# Fitting a two-helix minibinder to a bacterial nucleotidyltransferase

A tryptophan juts from a helix of this bacterial nucleotidyltransferase, beside a tyrosine. From that pair, the target site runs along the helix to neighbouring loops and a strand, mixing nonpolar patches with acidic side chains. A 79-residue minibinder lays two helices across it.

Target sequence: MDQESVRDIVRRFARALRDRGIEPERMVLYGSQARGDATEASDIDVLVVSPGFAGKSYWERIDVLSEAIYAVYAPLEAVAMTPEEWRTNDSLLGDCIREGETVLEV

Starting binder sequence: SEEEERLIRAAFDDYHVRFFAMLKAKRARQEAVEARRGQEPDAEVDRQLQRIIEQVERRRRELMAELRRKLREIYRAFQ

Co-folded model of the target and the binder:
């Protein structure tokens, strides 16, 4: 899958999130796609930062992410954070994402 | 092609069914563990709840990896 196809998937995913009441403030592509070692059908790993996740439990977040992923028919995994969670994240996953490519930012 | 697209759609539909069935089962287990609050130390209940979330995340990655393998097989078959 080329970079144009990945960006199209991310745009469709953002639209699916908006349709479900989640307005993305920032979206970051990370993992193999961000490192440039992606192969055909490679992982698409995306961080979604939105104030819309505030007050949502883990279960509420995974439901909306998974519904949006299914709607776009793409092999994509996503992590949800509020802006506050993103600013204060100091995990190894957070480090990996900080090295990623921001593909949407308002 | 139509056959390629049909196989891709089937792979995603299978992923969807299995993933949401797993979520439903894990949510039910989460509720059962939470109902034991007061009968067990809060720390033990909290550890069990966290383990359930970890199981969901592990299973999600496994199912996605399986979906990606199926998609690679389809793409190779229709090169």
């Amino acid at each position: 899958m080329d970079q144009e196809s990945v960006r199209d998937i991310v745009r469709r995913f953002a639209r699916a999130l908006r349709d479900r009441g989640i307005e993305p403030e920032r979206m970051v592509l990370y993992g193999s796609q961000a490192r440039g070692d992606a192969t055909e059908a490679s992982d698409i790993d995306v961080l979604v930062v939105s104030p819309g996740f505030a007050g949502k439990s883990y279960w509420e977040r995974i439901d909306v992410l998974s519904e949006a992923i299914y709607a776009v028919y793409a092999p994509l995994e996503a992590v949800a954070m509020t802006p506050e969670e993103w600013r204060t994240n100091d995990s190894l996953l957070g480090d990996c994402i900080r090295e990623g490519e921001t593909v949407l930012e308002v | 092609s139509e056959e390629e697209e049909r196989l891709i759609r089937a792979a995603f539909d299978d992923y969807h069914v299995r993933f949401f069935a797993m979520l439903k089962a894990k949510r039910a287990r989460q509720e059962a563990v939470e109902a034991r609050r007061g009968q067990e130390p809060d720390a033990e209940v909290d550890r069990q709840l966290q383990r359930i979330i970890e199981q969901v995340e592990r299973r999600r990655r496994e199912l996605m990896a399986e979906l990606r393998r199926k998609l690679r097989e389809i793409y190779r078959a229709f090169q």

Every structure and outcome here is computed by a model, and none is measured. Each candidate changes the parent, meaning the best binder so far, and is compared with it.

## The acidic patches and the aromatic residues

What happens on changing binder arginine 61 to lysine, methionine 64 to phenylalanine and tyrosine 75 to histidine? Predicted affinity is far lower. In the parent, Met64 rests on target Pro75 and Glu77, Tyr75 meets target Glu40 and Ala41, and Arg61 grazes Glu77. A rigid ring may fit poorly where methionine bends, but the candidate cannot be placed reliably and no single change can be blamed.

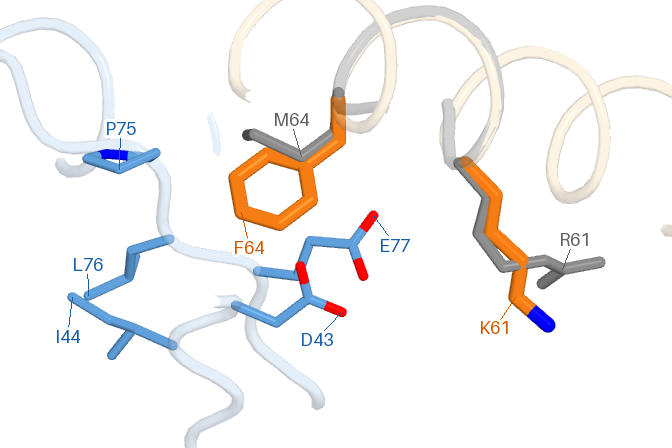
Methionine 64 to phenylalanine and arginine 61 to lysine are overlaid on the parent's pose near target Pro75 and Glu77, with old side chains gray, new ones orange and target residues blue. Dashes in these pictures mark polar contacts in a single prediction; a bond that most other predictions lack is treated as absent in the text.

How does arginine 27 to aspartate fare? Computed binding goes down sharply, leaving no dependable pose. The parent's arginine lies against target Trp59 and forms a salt bridge with target Asp63. Aspartate probably loses the ring contact and turns attraction into repulsion.

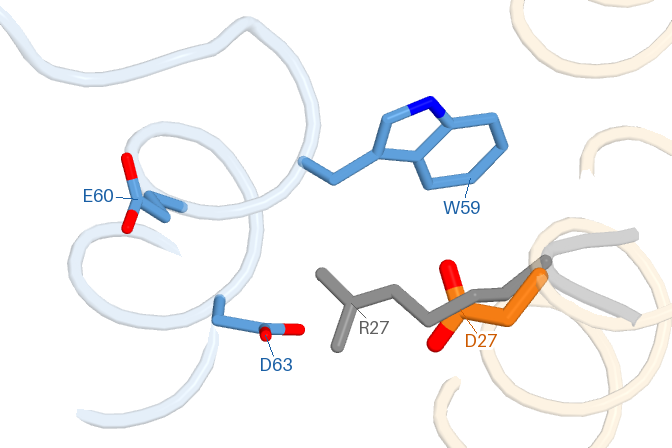
Arginine 27 to aspartate is overlaid on the parent's pose beside target Trp59, Glu60 and Asp63.

What about valine 56 to serine with arginine 72 to methionine? The candidate is far inferior by the score, and its placement is uncertain. Binder Val56 nestles against target Tyr58 and Trp59, whereas Arg72 only brushes target Glu40 and Ala41. Putting a small polar group against the rings is the likelier cause, though it is not tested alone.

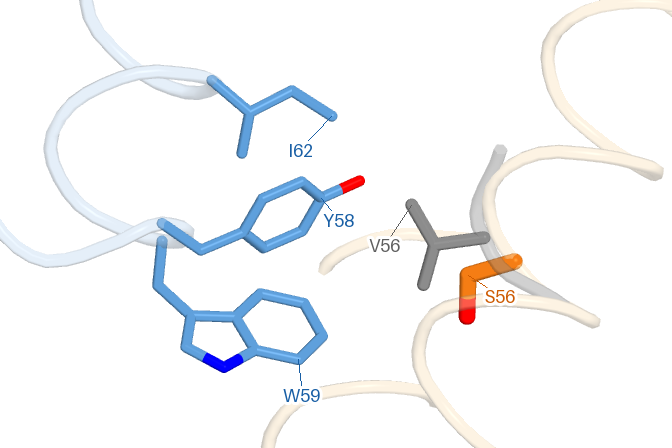
Valine 56 to serine is superimposed on the parent's pose by target Tyr58, Trp59 and Ile62.

What follows from arginine 9 to tyrosine, aspartate 13 to glutamate and methionine 64 to asparagine? Together they are predicted to destabilize the complex greatly. The parent's Arg9 leans on target Tyr73, and its Asp13 hydrogen-bonds to target Tyr70 and Tyr73. A longer acid could misalign those bonds, and asparagine could cover target Pro75 poorly, but there is no trustworthy pose to check.

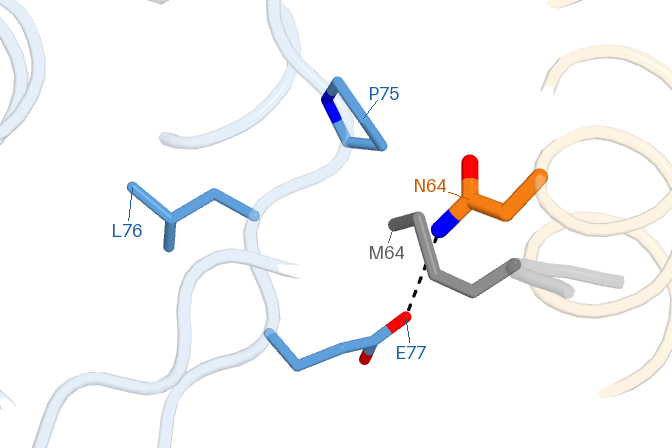
Methionine 64 to asparagine appears with target Pro75, Leu76 and Glu77.

What does a charge reversal, glutamate 57 to arginine, do? Predicted affinity is much lower, with no settled placement. The parent's glutamate lies along target Tyr58 and hydrogen-bonds to it. Arginine is longer and cannot accept that bond, which may contribute.

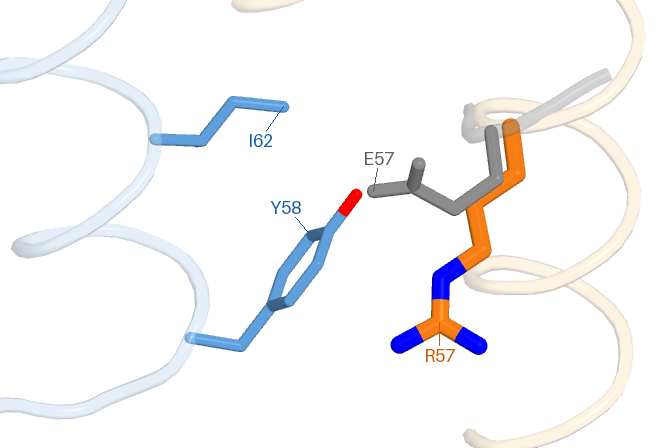
Glutamate 57 to arginine is overlaid on the parent's pose near target Tyr58 and Ile62.

And glutamate 57 to glycine, alongside arginine 9 to tyrosine and arginine 72 to methionine? Computed binding falls steeply, and the pose is again unresolved. Glycine offers target Tyr58 no side chain and tends to loosen helices, although the changes facing target Tyr73 and Ala41 may share the cost.

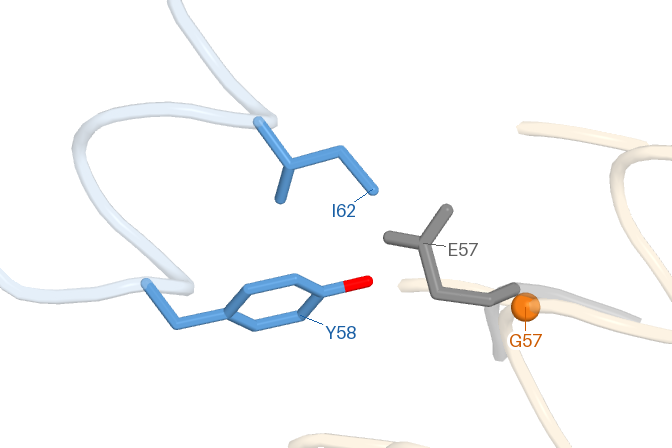
Glutamate 57 to glycine is laid onto the parent's pose beside target Tyr58 and Ile62.

How does the site receive arginine 27 to phenylalanine with arginine 60 to leucine? This pair is far inferior by the score and cannot be positioned with confidence. The parent's arginines form salt bridges with target Asp63 and Glu77, respectively. Nonpolar replacements would presumably leave those acids without partners.

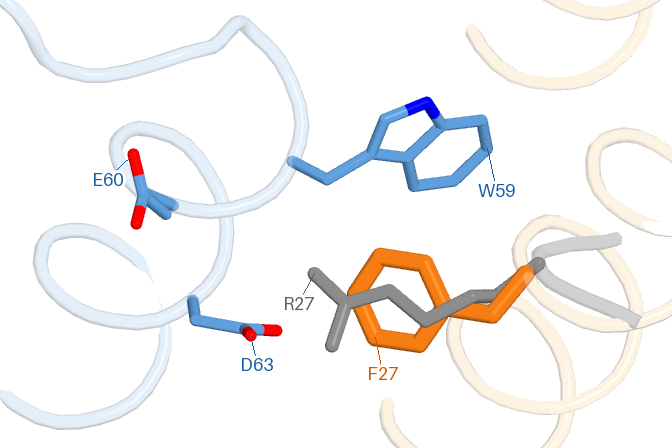
Arginine 27 to phenylalanine is superimposed on the parent's pose near target Trp59, Glu60 and Asp63.

What comes of lysine 26 to glutamate with glutamate 57 to alanine? Predicted affinity is far lower. Binder residue 26 still contacts target Trp59, but Ala57 hardly reaches target Tyr58 and loses the hydrogen bond. Binder Leu71 also leaves target Pro75. Both the lost contacts and a new negative charge near an acidic helix could matter.

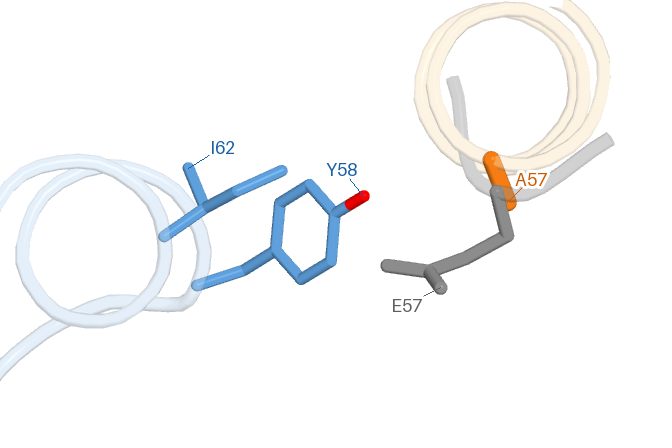
Glutamate 57 to alanine is shown with target Tyr58 and Ile62.

## The middle of the helix and the loops

What is the effect of phenylalanine 20 to leucine? Computed binding goes up, and this candidate becomes the parent. The ring lay against target Ser66 and Glu67, while leucine only skims Glu67. Elsewhere, binder Arg72 settles onto target Ala41. The local contacts do not explain the gain, but a smaller side chain may let the whole binder seat better.

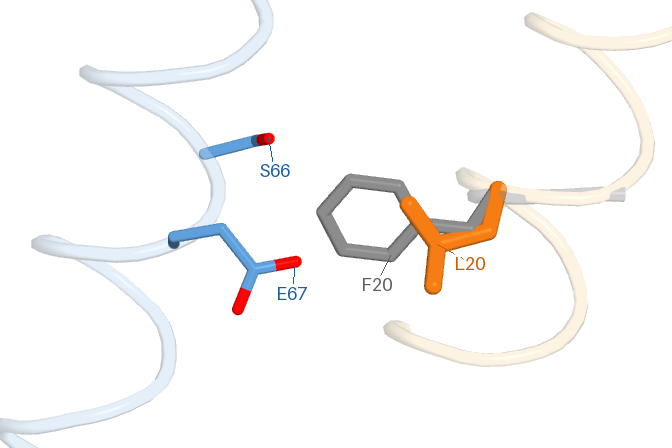
Phenylalanine 20 to leucine is shown opposite target Ser66 and Glu67.

Where do glutamate 57 to lysine, arginine 68 to glycine and arginine 72 to lysine lead? They are predicted to destabilize the complex severely. Binder Lys72 keeps the contact with target Ala41, but Lys57 loses the hydrogen bond to target Tyr58, and Gly68 gives up the salt bridge with target Asp43. The changes at 57 and 68 are therefore the likelier causes.

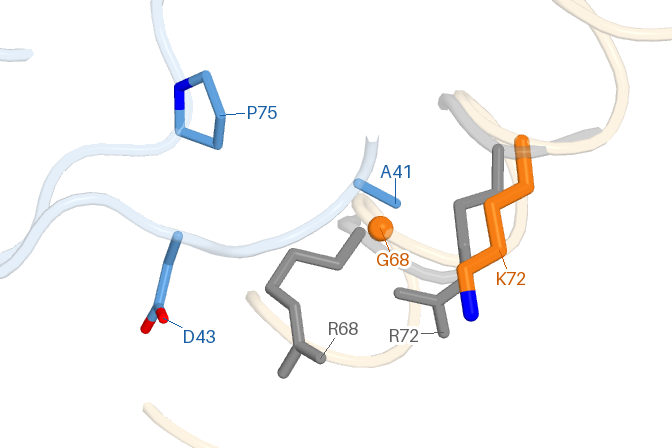
Arginine 68 to glycine and arginine 72 to lysine appear with target Ala41, Asp43 and Pro75.

What if leucine 20 to phenylalanine accompanies leucine 71 to glutamate? Predicted affinity is lower. The ring regains target Ser66 and Glu67, and binder Phe12 picks up target Tyr70, but Glu71 scarcely meets target Pro75, which leucine covered. A charged group probably suits proline's nonpolar ring poorly, yet undoing the earlier gain at position 20 could explain the decline by itself.

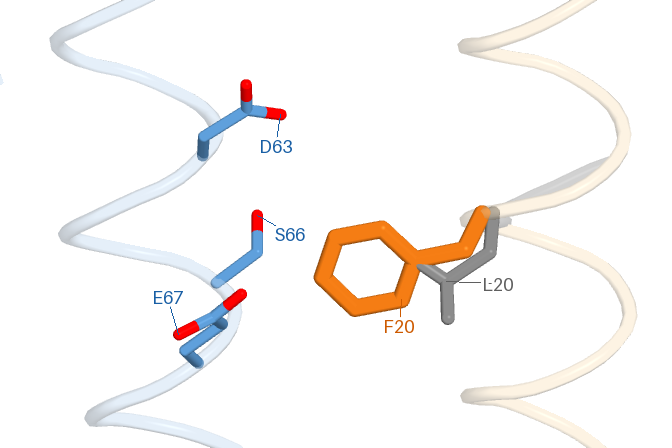
Leucine 20 to phenylalanine is drawn beside target Asp63, Ser66 and Glu67.

## The tryptophan, its helix and the strand

How do glutamine 30 to tyrosine and arginine 60 to serine perform together? The candidate is superior by the score, and both changes carry forward. Binder Tyr30 keeps glutamine's contact with target Trp59, plausibly offering it a broader surface. Ser60 hydrogen-bonds to target Glu77, whereas this parent's arginine bonded to the backbone of target Ala78. Binder Ile53 replaces Ile52 against Trp59, and binder Glu57 leaves target Tyr58, so that hydrogen bond is not always required. Neither change can take sole credit.

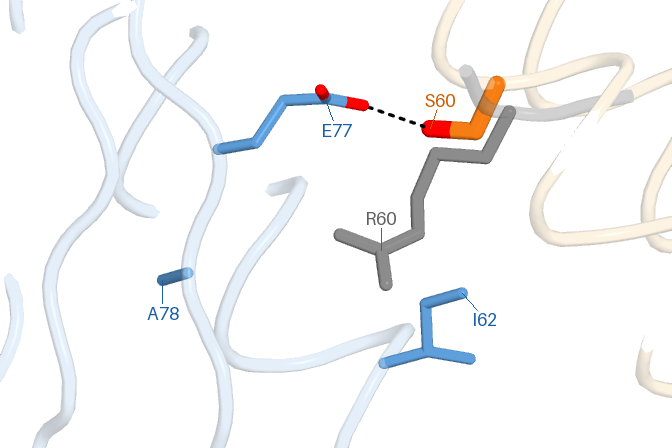
Arginine 60 to serine appears with target Ile62, Glu77 and Ala78.

What results from phenylalanine 12 to tyrosine, leucine 20 to valine and glutamate 31 to aspartate? Computed binding is essentially unchanged, so the parent stays. Binder Tyr12 gains a hydrogen bond to the backbone of target Tyr73 but loses target Tyr70 and Pro75. Val20 grazes target Glu67, and Asp31 has no lasting contact. Binder His16 gains a bond to Glu67 while Ser60 loses its bond to target Glu77, so gains and losses may cancel.

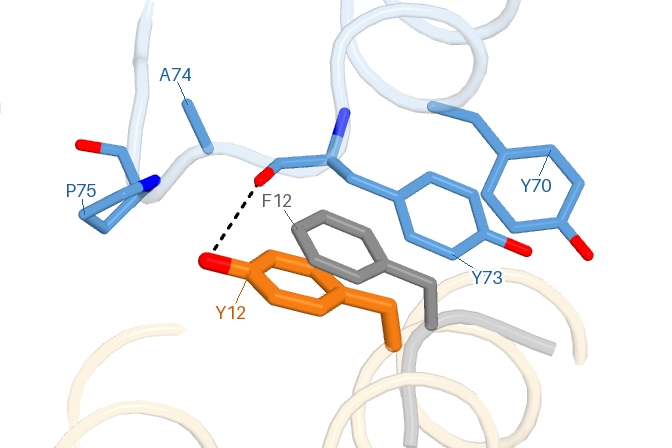
Phenylalanine 12 to tyrosine is shown among target Tyr70, Tyr73, Ala74 and Pro75.

What does tyrosine 30 to arginine do alone? Predicted affinity is much lower. Arginine still lies against target Trp59, and binder Ile52 returns to that ring, but binder Ser60 loses its bond to target Glu77. The result suggests that merely reaching the tryptophan is insufficient, and that an aromatic partner suits it better at this position.

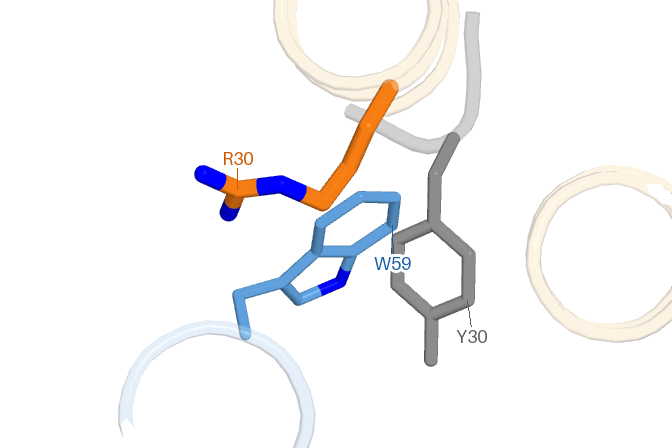
Tyrosine 30 to arginine is drawn against target Trp59.

How about tyrosine 15 to lysine, leucine 20 to valine and serine 60 to arginine? These changes are predicted to stabilize the complex and together make the new parent. Binder Arg60 lies along target Glu77, forms a salt bridge with it and hydrogen-bonds to the backbone of target Ala78. Lys15 has no persistent contact, and Val20 only brushes target Glu67. Binder His16 also engages Glu67, and Ile52 regains target Trp59. Arginine seems the likeliest contributor, though its effect is not isolated.

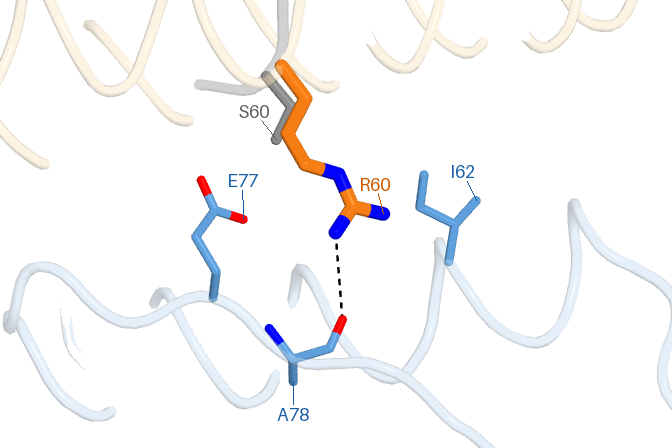
Serine 60 to arginine is shown with target Ile62, Glu77 and Ala78.

What happens with arginine 9 to methionine and leucine 23 to asparagine? The candidate is about level by the score and is not kept. Methionine takes over the contact with target Tyr73, while Asn23 only skims target Trp59 and the Ile62 that leucine rested on. Binder Phe19 also leaves Ile62, and Arg68 loses its salt bridge with target Asp43. The contacts do not explain why these losses cost so little.

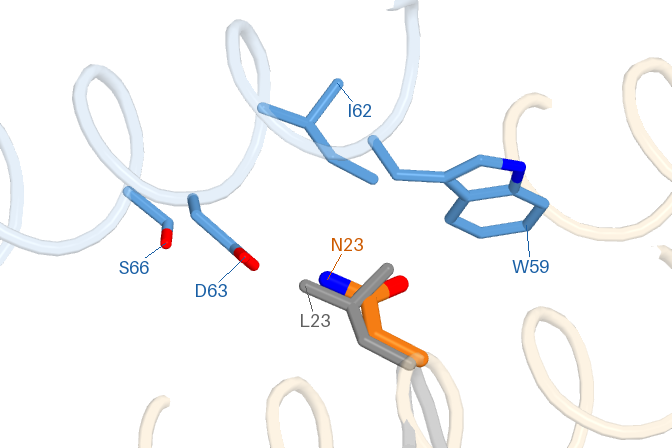
Leucine 23 to asparagine appears near target Trp59, Ile62, Asp63 and Ser66.

What do histidine 16 to serine, arginine 60 to phenylalanine and methionine 64 to histidine bring? Computed binding goes down steeply, with no reliable pose. The parent's His16 spans target Ser66, Glu67 and Tyr70, its Arg60 pairs with target Glu77, and its Met64 covers target Asp43 and Pro75 through Glu77. Serine is probably too short, and the rings may suit the strand poorly, but their effects cannot be separated.

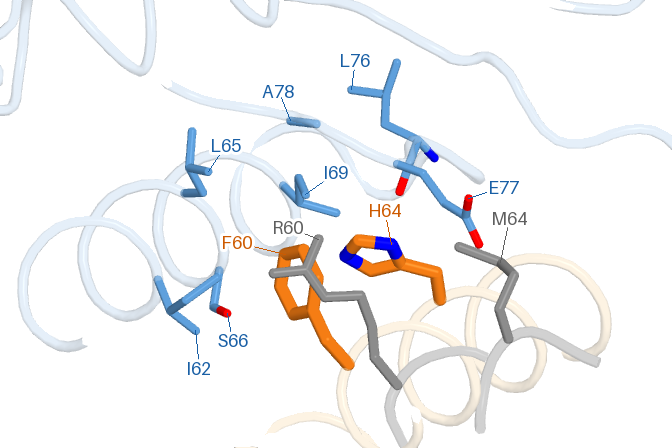
Methionine 64 to histidine and arginine 60 to phenylalanine are drawn with target Ile62, Leu76, Glu77, Ala78 and their neighbours.

## The whole interface

The best design carries tyrosine 15 to lysine, phenylalanine 20 to valine and glutamine 30 to tyrosine, with Arg60 restored. Its predicted affinity is far higher than the starting binder's, and its interface is modelled with confidence.

Final binder sequence: SEEEERLIRAAFDDKHVRFVAMLKAKRARYEAVEARRGQEPDAEVDRQLQRIIEQVERRRRELMAELRRKLREIYRAFQ

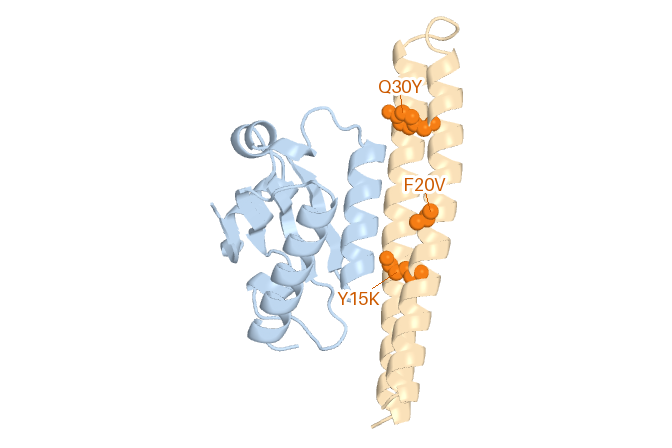
The final complex shows the target in pale blue and the binder in pale orange, with side chains that differ from the start as orange spheres.

The predictions favor surrounding target Tyr58 and Trp59 with an aromatic residue at binder position 30 and nonpolar ones at 52, 53 and 56. They favor keeping binder Glu57, since every candidate replacing it fares far worse. Arginines at binder positions 27, 60 and 68 complement target Asp63, Glu77 and Asp43, although serine at 60 is tolerated alongside Tyr30.

Further along, binder Phe12, Asp13 and His16 supply rings and hydrogen bonds around target Tyr70 and Tyr73, and flexible, nonpolar Met64 covers the strand's start. Position 20 does better with a modest aliphatic side chain than with phenylalanine, while 9 and 23 appear tolerant.

The predictions argue against reversing the charge at 27 or 57 and against arginine at 30. Less certainly, because the changes come in groups, they also discourage serine at 16 or 56, glycine at 68, nonpolar residues at 60, and rings or short polar groups at 64.